A binder for this SH3 domain-containing protein from Betaproteobacteria faces a chemically mixed site. Its strands and loops place aliphatic and aromatic side chains beside charges of both signs, so a partner must cover nonpolar surface while compensating any charged groups it takes away from water.

Target: MRLTQKTKFFFRYFFVGILCAISQSAYAEFRSVISPKTILFEAPSATTKKVYLVGEGYPLEVIVNLGDWLKVRDPYGALSWAESKNLQSKRTVIVKVDKANIYKEPESKSALIATIEKDVVIELSDPLITNGWIKVRYQQDLDGYIQTSQVWGI

Starting binder, a 94-residue minibinder: EEEEELFILFDKFVKAKDPKERKELKEEVERLLREILMEIPDAEEKIKVLDNLEKKLKKKFKGPSQKKVFFIFQRVLQRQLFLYDDDDEEEEEE

Predicted complex (target, then binder):
Amino acid sequence: MRLTQKTKFFFRYFFVGILCAISQSAYAEFRSVISPKTILFEAPSATTKKVYLVGEGYPLEVIVNLGDWLKVRDPYGALSWAESKNLQSKRTVIVKVDKANIYKEPESKSALIATIEKDVVIELSDPLITNGWIKVRYQQDLDGYIQTSQVWGI
Amino acid sequence: EEEEELFILFDKFVKAKDPKERKELKEEVERLLREILMEIPDAEEKIKVLDNLEKKLKKKFKGPSQKKVFFIFQRVLQRQLFLYDDDDEEEEEE
């Protein structure tokens, strides 16, 4: 069977389109755990070894997306697998320093409104980073700014 | 037993007025809770223990004390707990 000139062009452009789509998927993506006591697995199957138990809102970086299963990296750099249905797009960060300060404005000279301890999970109000600061919702719809160097999940 | 000791430590923690003593009690509570969970190898049993502890803590501590207790509980739960099975280490041999 012989392909026409038009069919050969279609195949050529079709493959280029596929490669571009694959290239565009090479970006960092963060999700957070929906429910407390969520299990992470050794491989993309619920019958494999259960390796971690994580809490509500825990931030995870998506490394590989297989649809129903996500390979994820945690704040400690460990890799494991999570069911996609157990993660949500709501963004969170976790404090990685002993004490992190939350300020009213994105500068340390502004009013200090809270001090947060290590391992506390905080929801992002806005993923936009401004000069090393990010806006978080630290309590009951109260927002403030935290230094990105003091958290993991961005 | 270890659970009873945990509740005694939580009670001391919420009542402590001295910042240094409170910090030490907080660290002791966190350590003991992690030890209790590490000794349970089965993931489903570990979850049942957590659910039971959560219910008991909600019953014992109210108001601001409950918030302080659950802050610690949530932090321990956020730290990854390694689940281990019985071994199925192959050892094969040969």
């Amino acid at each position: 069977m012989r392909l026409t000139q038009k069919t050969k062009f279609f195949f050529r452009y079709f493959f280029v389109g596929i490669l571009c789509a694959i290239s565009q998927s090479a970006y960092a993506e963060f999700r957070s755990v929906i429910s407390p006591k969520t299990i992470l697995f050794e491989a993309p199957s619920a019958t494999t070894k259960k390796v971690y138990l994580v809490g509500e809102g825990y931030p995870l970086e998506v490394i590989v997306n297989l649809g129903d299963w996500l390979k994820v990296r945690d704040p400690y750099g460990a890799l494991s697998w999570a069911e996609s249905k157990n993660l949500q797009s709501k963004r969170t960060v976790i404090v990685k320093v002993d004490k992190a300060n939350i300020y009213k404005e994105p500068e340390s000279k502004s009013a200090l409104i809270a001090t947060i301890e290590k391992d506390v999970v905080i929801e992002l109000s806005d993923p936009l980073i401004t000069n090393g600061w990010i806006k978080v919702r630290y309590q009951q719809d109260l927002d403030g700014y935290i230094q990105t160097s003091q958290v993991w999940g961005i | 037993e270890e659970e009873e000791e945990l509740f005694i430590l939580f009670d001391k923690f919420v009542k402590a007025k001295d910042p240094k003593e409170r910090k030490e009690l907080k660290e002791e509570v966190e350590r003991l809770l992690r030890e209790i969970l590490m000794e349970i190898p089965d993931a489903e049993e570990k979850i049942k223990v957590l659910d039971n502890l959560e219910k008991k803590l909600k019953k014992k501590f109210k108001g601001p004390s409950q918030k302080k207790v659950f802050f610690i509980f949530q932090r321990v739960l956020q730290r990854q707990l390694f689940l281990y099975d019985d071994d199925d280490e192959e050892e094969e041999e040969e």

The structures and effects that follow are predictions from a structural model, plausible but untested by experiment.

At the start, the binder's third helix lies against target K37, I39, K50 and L53. Its fourth helix reaches target Y58 and the stretch from E117 to V121. Each variant is made from the best design so far and compared with it.

## Variant 1

L50R/D51S/F71E is expected to reduce affinity sharply. In the third helix, binder L50 and D51 rest against target K37, with D51 forming a salt bridge, while F71 in the fourth helix covers target V120. The swaps put positive charge near the lysine, remove one of its acidic partners and offer the valine a carboxylate. Any of these could be responsible, and the variant has no reliable modelled placement.

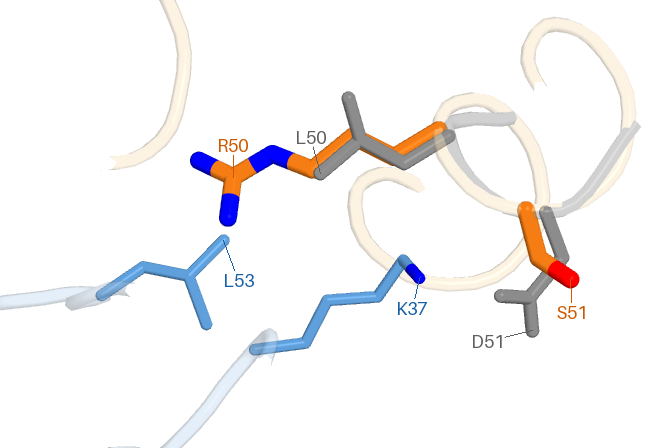
L50R and D51S overlaid on the earlier pose near target K37 and L53, with old side chains gray, new ones orange and target residues blue. Here and below, any dashes link polar atoms that lie close in one sampled model; the text goes by what most predictions agree on, which may be fewer bonds.

## Variant 2

Q78M/F82I is expected to help, and both swaps are kept. Methionine in the fourth helix retains glutamine's contacts with target Y58 and V121 and adds G55. A flexible nonpolar chain plausibly suits these neighbors better than an amide. In the binder's loop, F82 lies against target Y52, whereas isoleucine only grazes V51. The credit cannot be divided between the two.

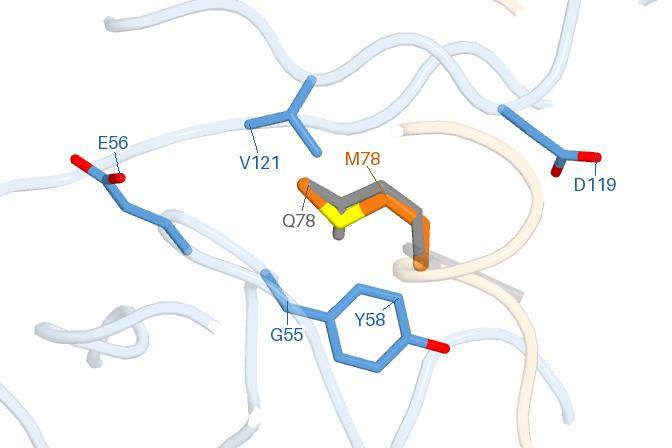
Q78M among target G55, E56, Y58, D119 and V121.

## Variant 3

M78Y is expected to hurt, so methionine stays. Tyrosine still meets target Y58 and V121, and its backbone hydrogen-bonds to that of G55. The contacts do not explain the loss, though a rigid ring may fit less comfortably than a chain that can bend.

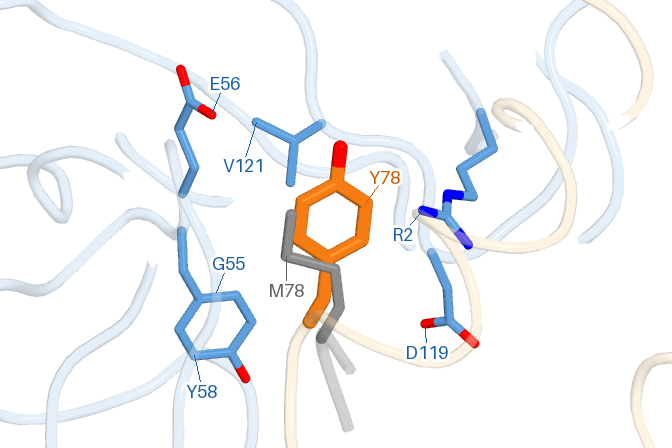
M78Y with target R2, G55, E56, Y58, D119 and V121.

## Variant 4

Q66L is expected to enhance affinity and is carried forward. Neither residue at this fourth-helix position makes lasting contact with the target. Elsewhere, binder E44 gains a salt bridge to target K50. The benefit may be indirect, perhaps through the arrangement of the binder's helices.

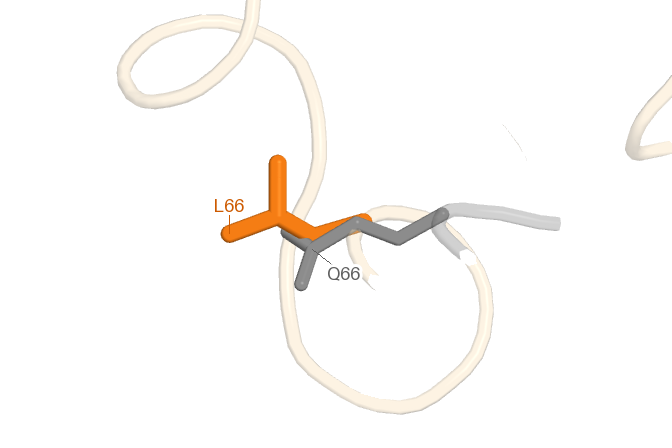
Q66L, with no target residue near enough to draw.

## Variant 5

With L50A/L77K/R79Y, affinity is expected to fall steeply. Binder L50 and L77 both lie against target K37. R79, in the binder's strand, nestles among target Y52, Y58 and Y76, hydrogen-bonds to Y52 and forms a salt bridge with D74. Alanine offers less surface, lysine brings like charge toward K37, and tyrosine cannot pair with an acid as arginine does. The variant finds no dependable binding mode, leaving the individual costs unknown.

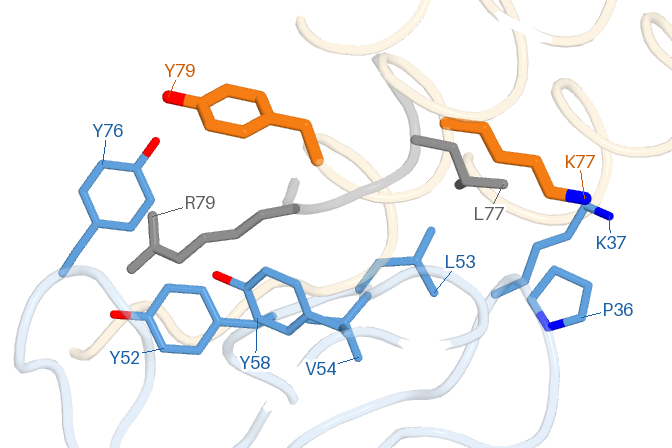
R79Y and L77K overlaid on the earlier pose, with target P36, K37, Y52, L53, V54, Y58 and Y76.

## Variant 6

L50I/F71A is expected to help and becomes the best design so far. Isoleucine preserves the packing against target K37, whose side chain is hydrocarbon up to its charged tip. Alanine gives up the contact with target V120, so that ring is evidently dispensable here. Binder R75 gains contact with target D119, but binder E44 loses its salt bridge and binder E30 approaches the like-charged target E117. These mixed changes do not account for the gain.

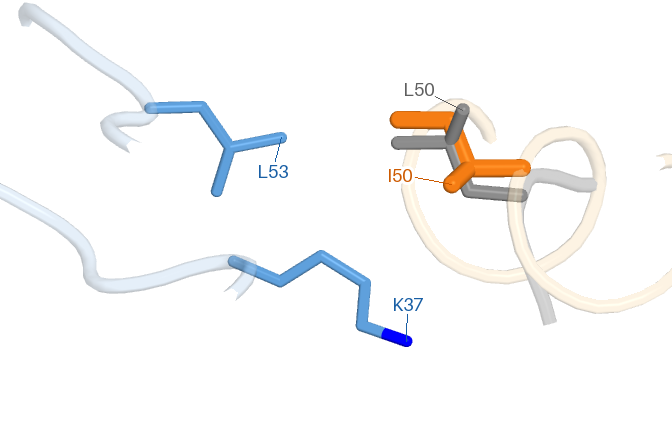
L50I beside target K37 and L53.

## Variant 7

I82V/Y84G is expected to make little difference and is not kept. Binder I82 by now lies along target K50 through L53, with a backbone hydrogen bond to V51. The shorter valine keeps all of this except L53. Neither residue at loop position 84 holds a steady contact in this comparison.

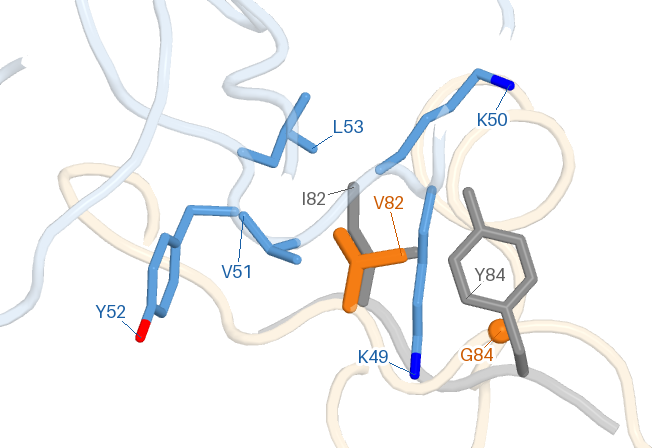
I82V and Y84G alongside target K49, K50, V51, Y52 and L53.

## Variant 8

L81P is expected to enhance affinity, and the proline is retained. Both residues pack against target Y52 from the binder's strand. Proline can lie well against an aromatic face and also restricts the backbone, so it may hold this segment in a useful shape.

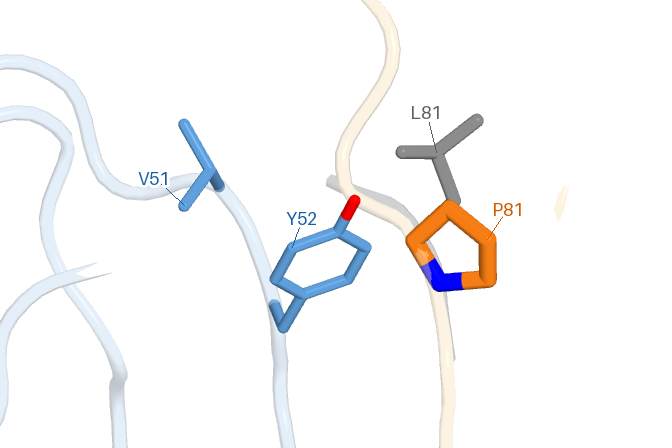
L81P next to target V51 and Y52.

## Variant 9

I47E is expected to hurt badly. From the third helix, isoleucine contacts target K37 and L53. Glutamate keeps only K37 and forms no salt bridge with it. The likely cost is losing nonpolar cover for L53 and putting a charge in its place, which shows that a nearby lysine does not always call for an acid.

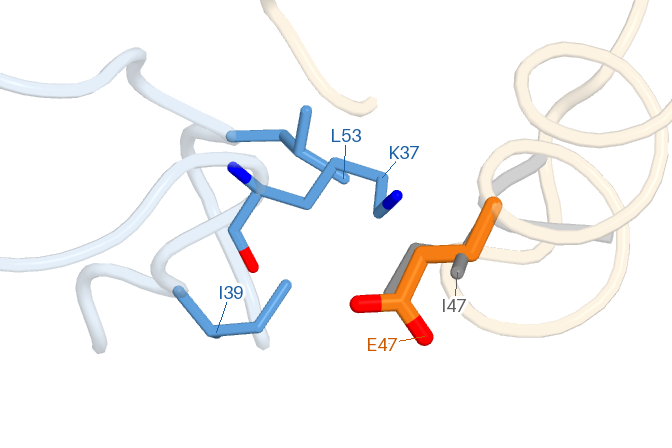
I47E facing target K37, I39 and L53.

## Variant 10

A large reduction in affinity is expected from R75Y/L77F/D88A. Binder R75, in the fourth helix, forms a salt bridge with target E117, hydrogen-bonds to the K118 backbone and rests on V120. Tyrosine trades all this for contact with D119. Position 77 touches the target only lightly with either residue, and loop position 88 has no steady partner. Losing arginine is the likeliest cause, although it is not tested alone.

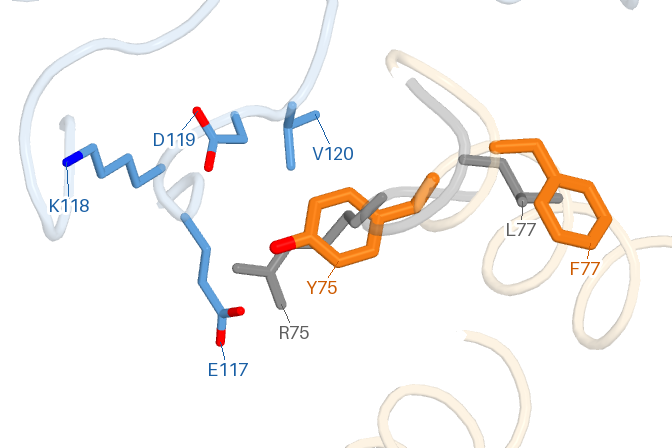
R75Y and L77F, with target E117, K118, D119 and V120.

## Variant 11

P64F is expected to leave affinity essentially unchanged, and proline remains. Neither side chain engages the target from this fourth-helix position, so the added aromatic surface has no partner there.

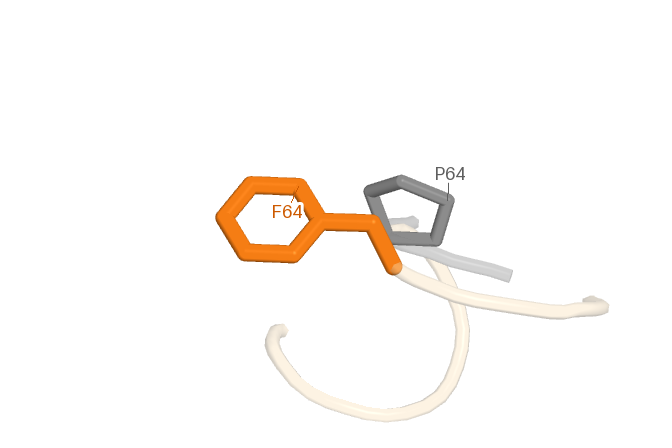
P64F, with no target residue within drawing range.

## Variant 12

K46S/R79K is expected to be roughly neutral and is set aside. Binder position 46, in the third helix, only brushes target L53 with either residue. Lysine at 79 loses the hydrogen bond to target Y52 but keeps the D74 salt bridge and packs among Y52, V54 and Y58. A long, positively charged chain appears to be the feature that matters.

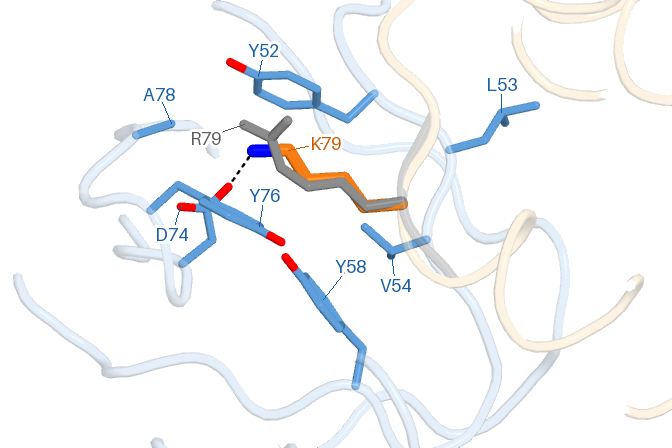
R79K amid target Y52, L53, V54, Y58, D74, Y76 and A78.

## Variant 13

L77K/Y84F is expected to reduce affinity greatly. Binder L77 skims target L53, V54 and G55, while lysine grazes only G55. Y84 here rests on target K49 and hydrogen-bonds to the K50 backbone, and phenylalanine keeps just the packing. Since glycine is tolerated at 84 in variant 7, suspicion falls on L77K, which puts charge beside nonpolar surface and also appears in variant 5.

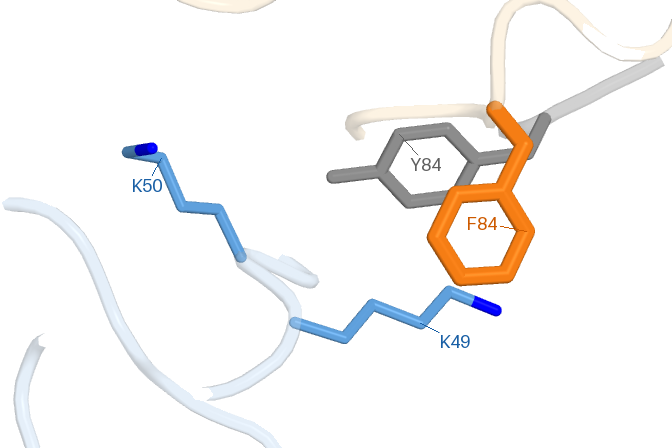
Y84F near target K49 and K50.

## Variant 14

No appreciable change is expected from E3I/I82L/Y84G, which is not adopted. Position 3, in the binder's first helix, does not engage the target. Leucine at 82 keeps the backbone bond to target V51 and the surrounding packing, and reaches L53 too. Glycine at 84 loses the hydrogen bond and most of the contact with target K49, again suggesting that tyrosine is dispensable.

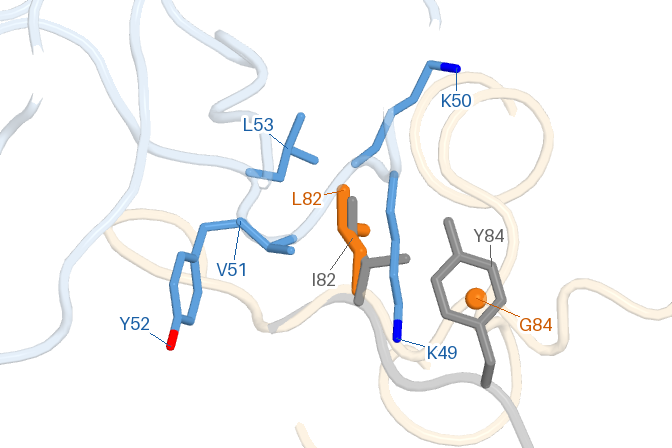
I82L and Y84G beside target K49, K50, V51, Y52 and L53.

## Variant 15

R34L/A43F is expected to hurt severely. In the second helix, leucine loses arginine's faint contact with target D119. In the third, alanine touches target K50, while phenylalanine also reaches I39 and L53. Despite that wider contact, the ring may crowd the interface, or the lost positive charge may matter. The paired swaps cannot distinguish these explanations.

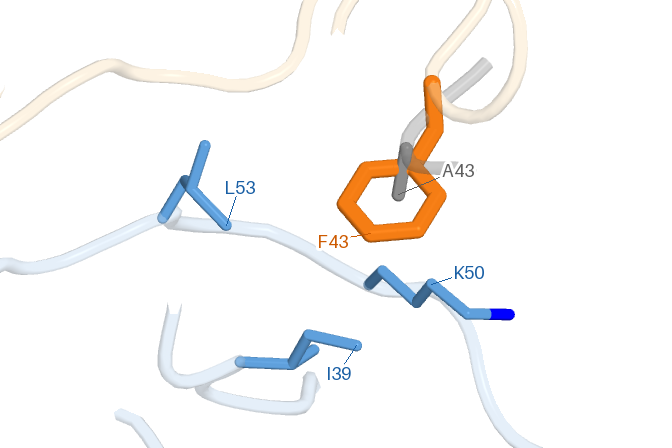
A43F against target I39, K50 and L53.

## Variant 16

E4D/F73L/Y84G is expected to help, and all three swaps are kept. Binder positions 4 and 73, in the first and fourth helices, have no stable target contact before or after. Glycine at 84 gives up the contacts with target K49 and K50. Earlier variants containing Y84G are neutral, so the other swaps may act through the binder's own structure, but the contacts offer no explanation.

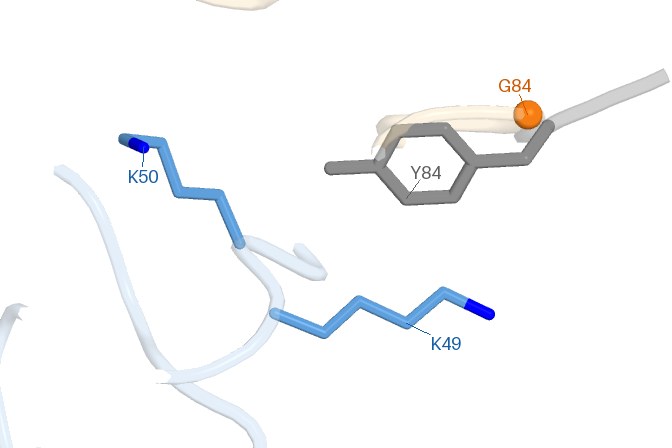
Y84G by target K49 and K50.

## What the target asks of a binder

The best design overall carries E4D/L50I/Q66L/F71A/F73L/Q78M/L81P/F82I/Y84G. Its modelled interface is confident, and it is expected to bind far more strongly than the starting design.

Final binder: EEEDELFILFDKFVKAKDPKERKELKEEVERLLREILMEIPDAEEKIKVIDNLEKKLKKKFKGPSLKKVFAILQRVLMRQPILGDDDDEEEEEE

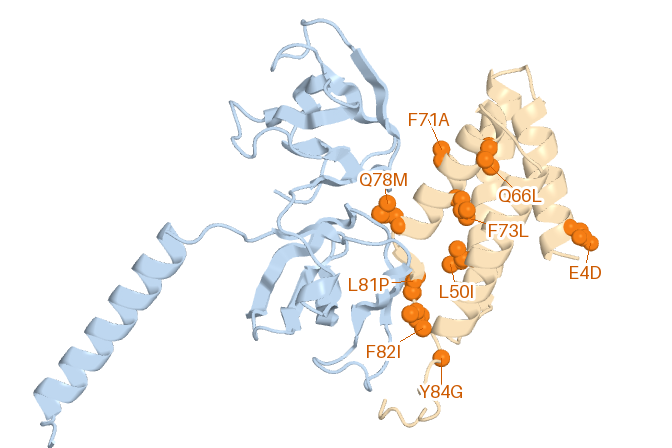
The final complex, with the target pale blue, the binder pale orange and side chains that differ from the start as orange spheres.

The predictions favor aliphatic side chains at binder 47 and 50, both against target K37 and the former also covering L53, with acids at 51 and 54 to meet the lysine's charge. They favor arginine at binder 75 for target E117 and the K118 backbone, and arginine or lysine at 79 for target D74 and the neighboring tyrosines.

Flexible methionine is preferred at binder 78, against target Y58 and V121, and proline at 81, against target Y52. Isoleucine, valine and leucine all appear acceptable at 82. Backbone hydrogen bonds from binder 78, 80 and 82 to target G55, L53 and V51 fasten this segment along the site.

The clearest swaps to avoid are glutamate at binder 47 and tyrosine at 78. With less certainty, because they come in combinations, the predictions also disfavor lysine at 77, a bulky ring at 43, arginine or alanine at 50, and losing the positive charge at 75 or 79.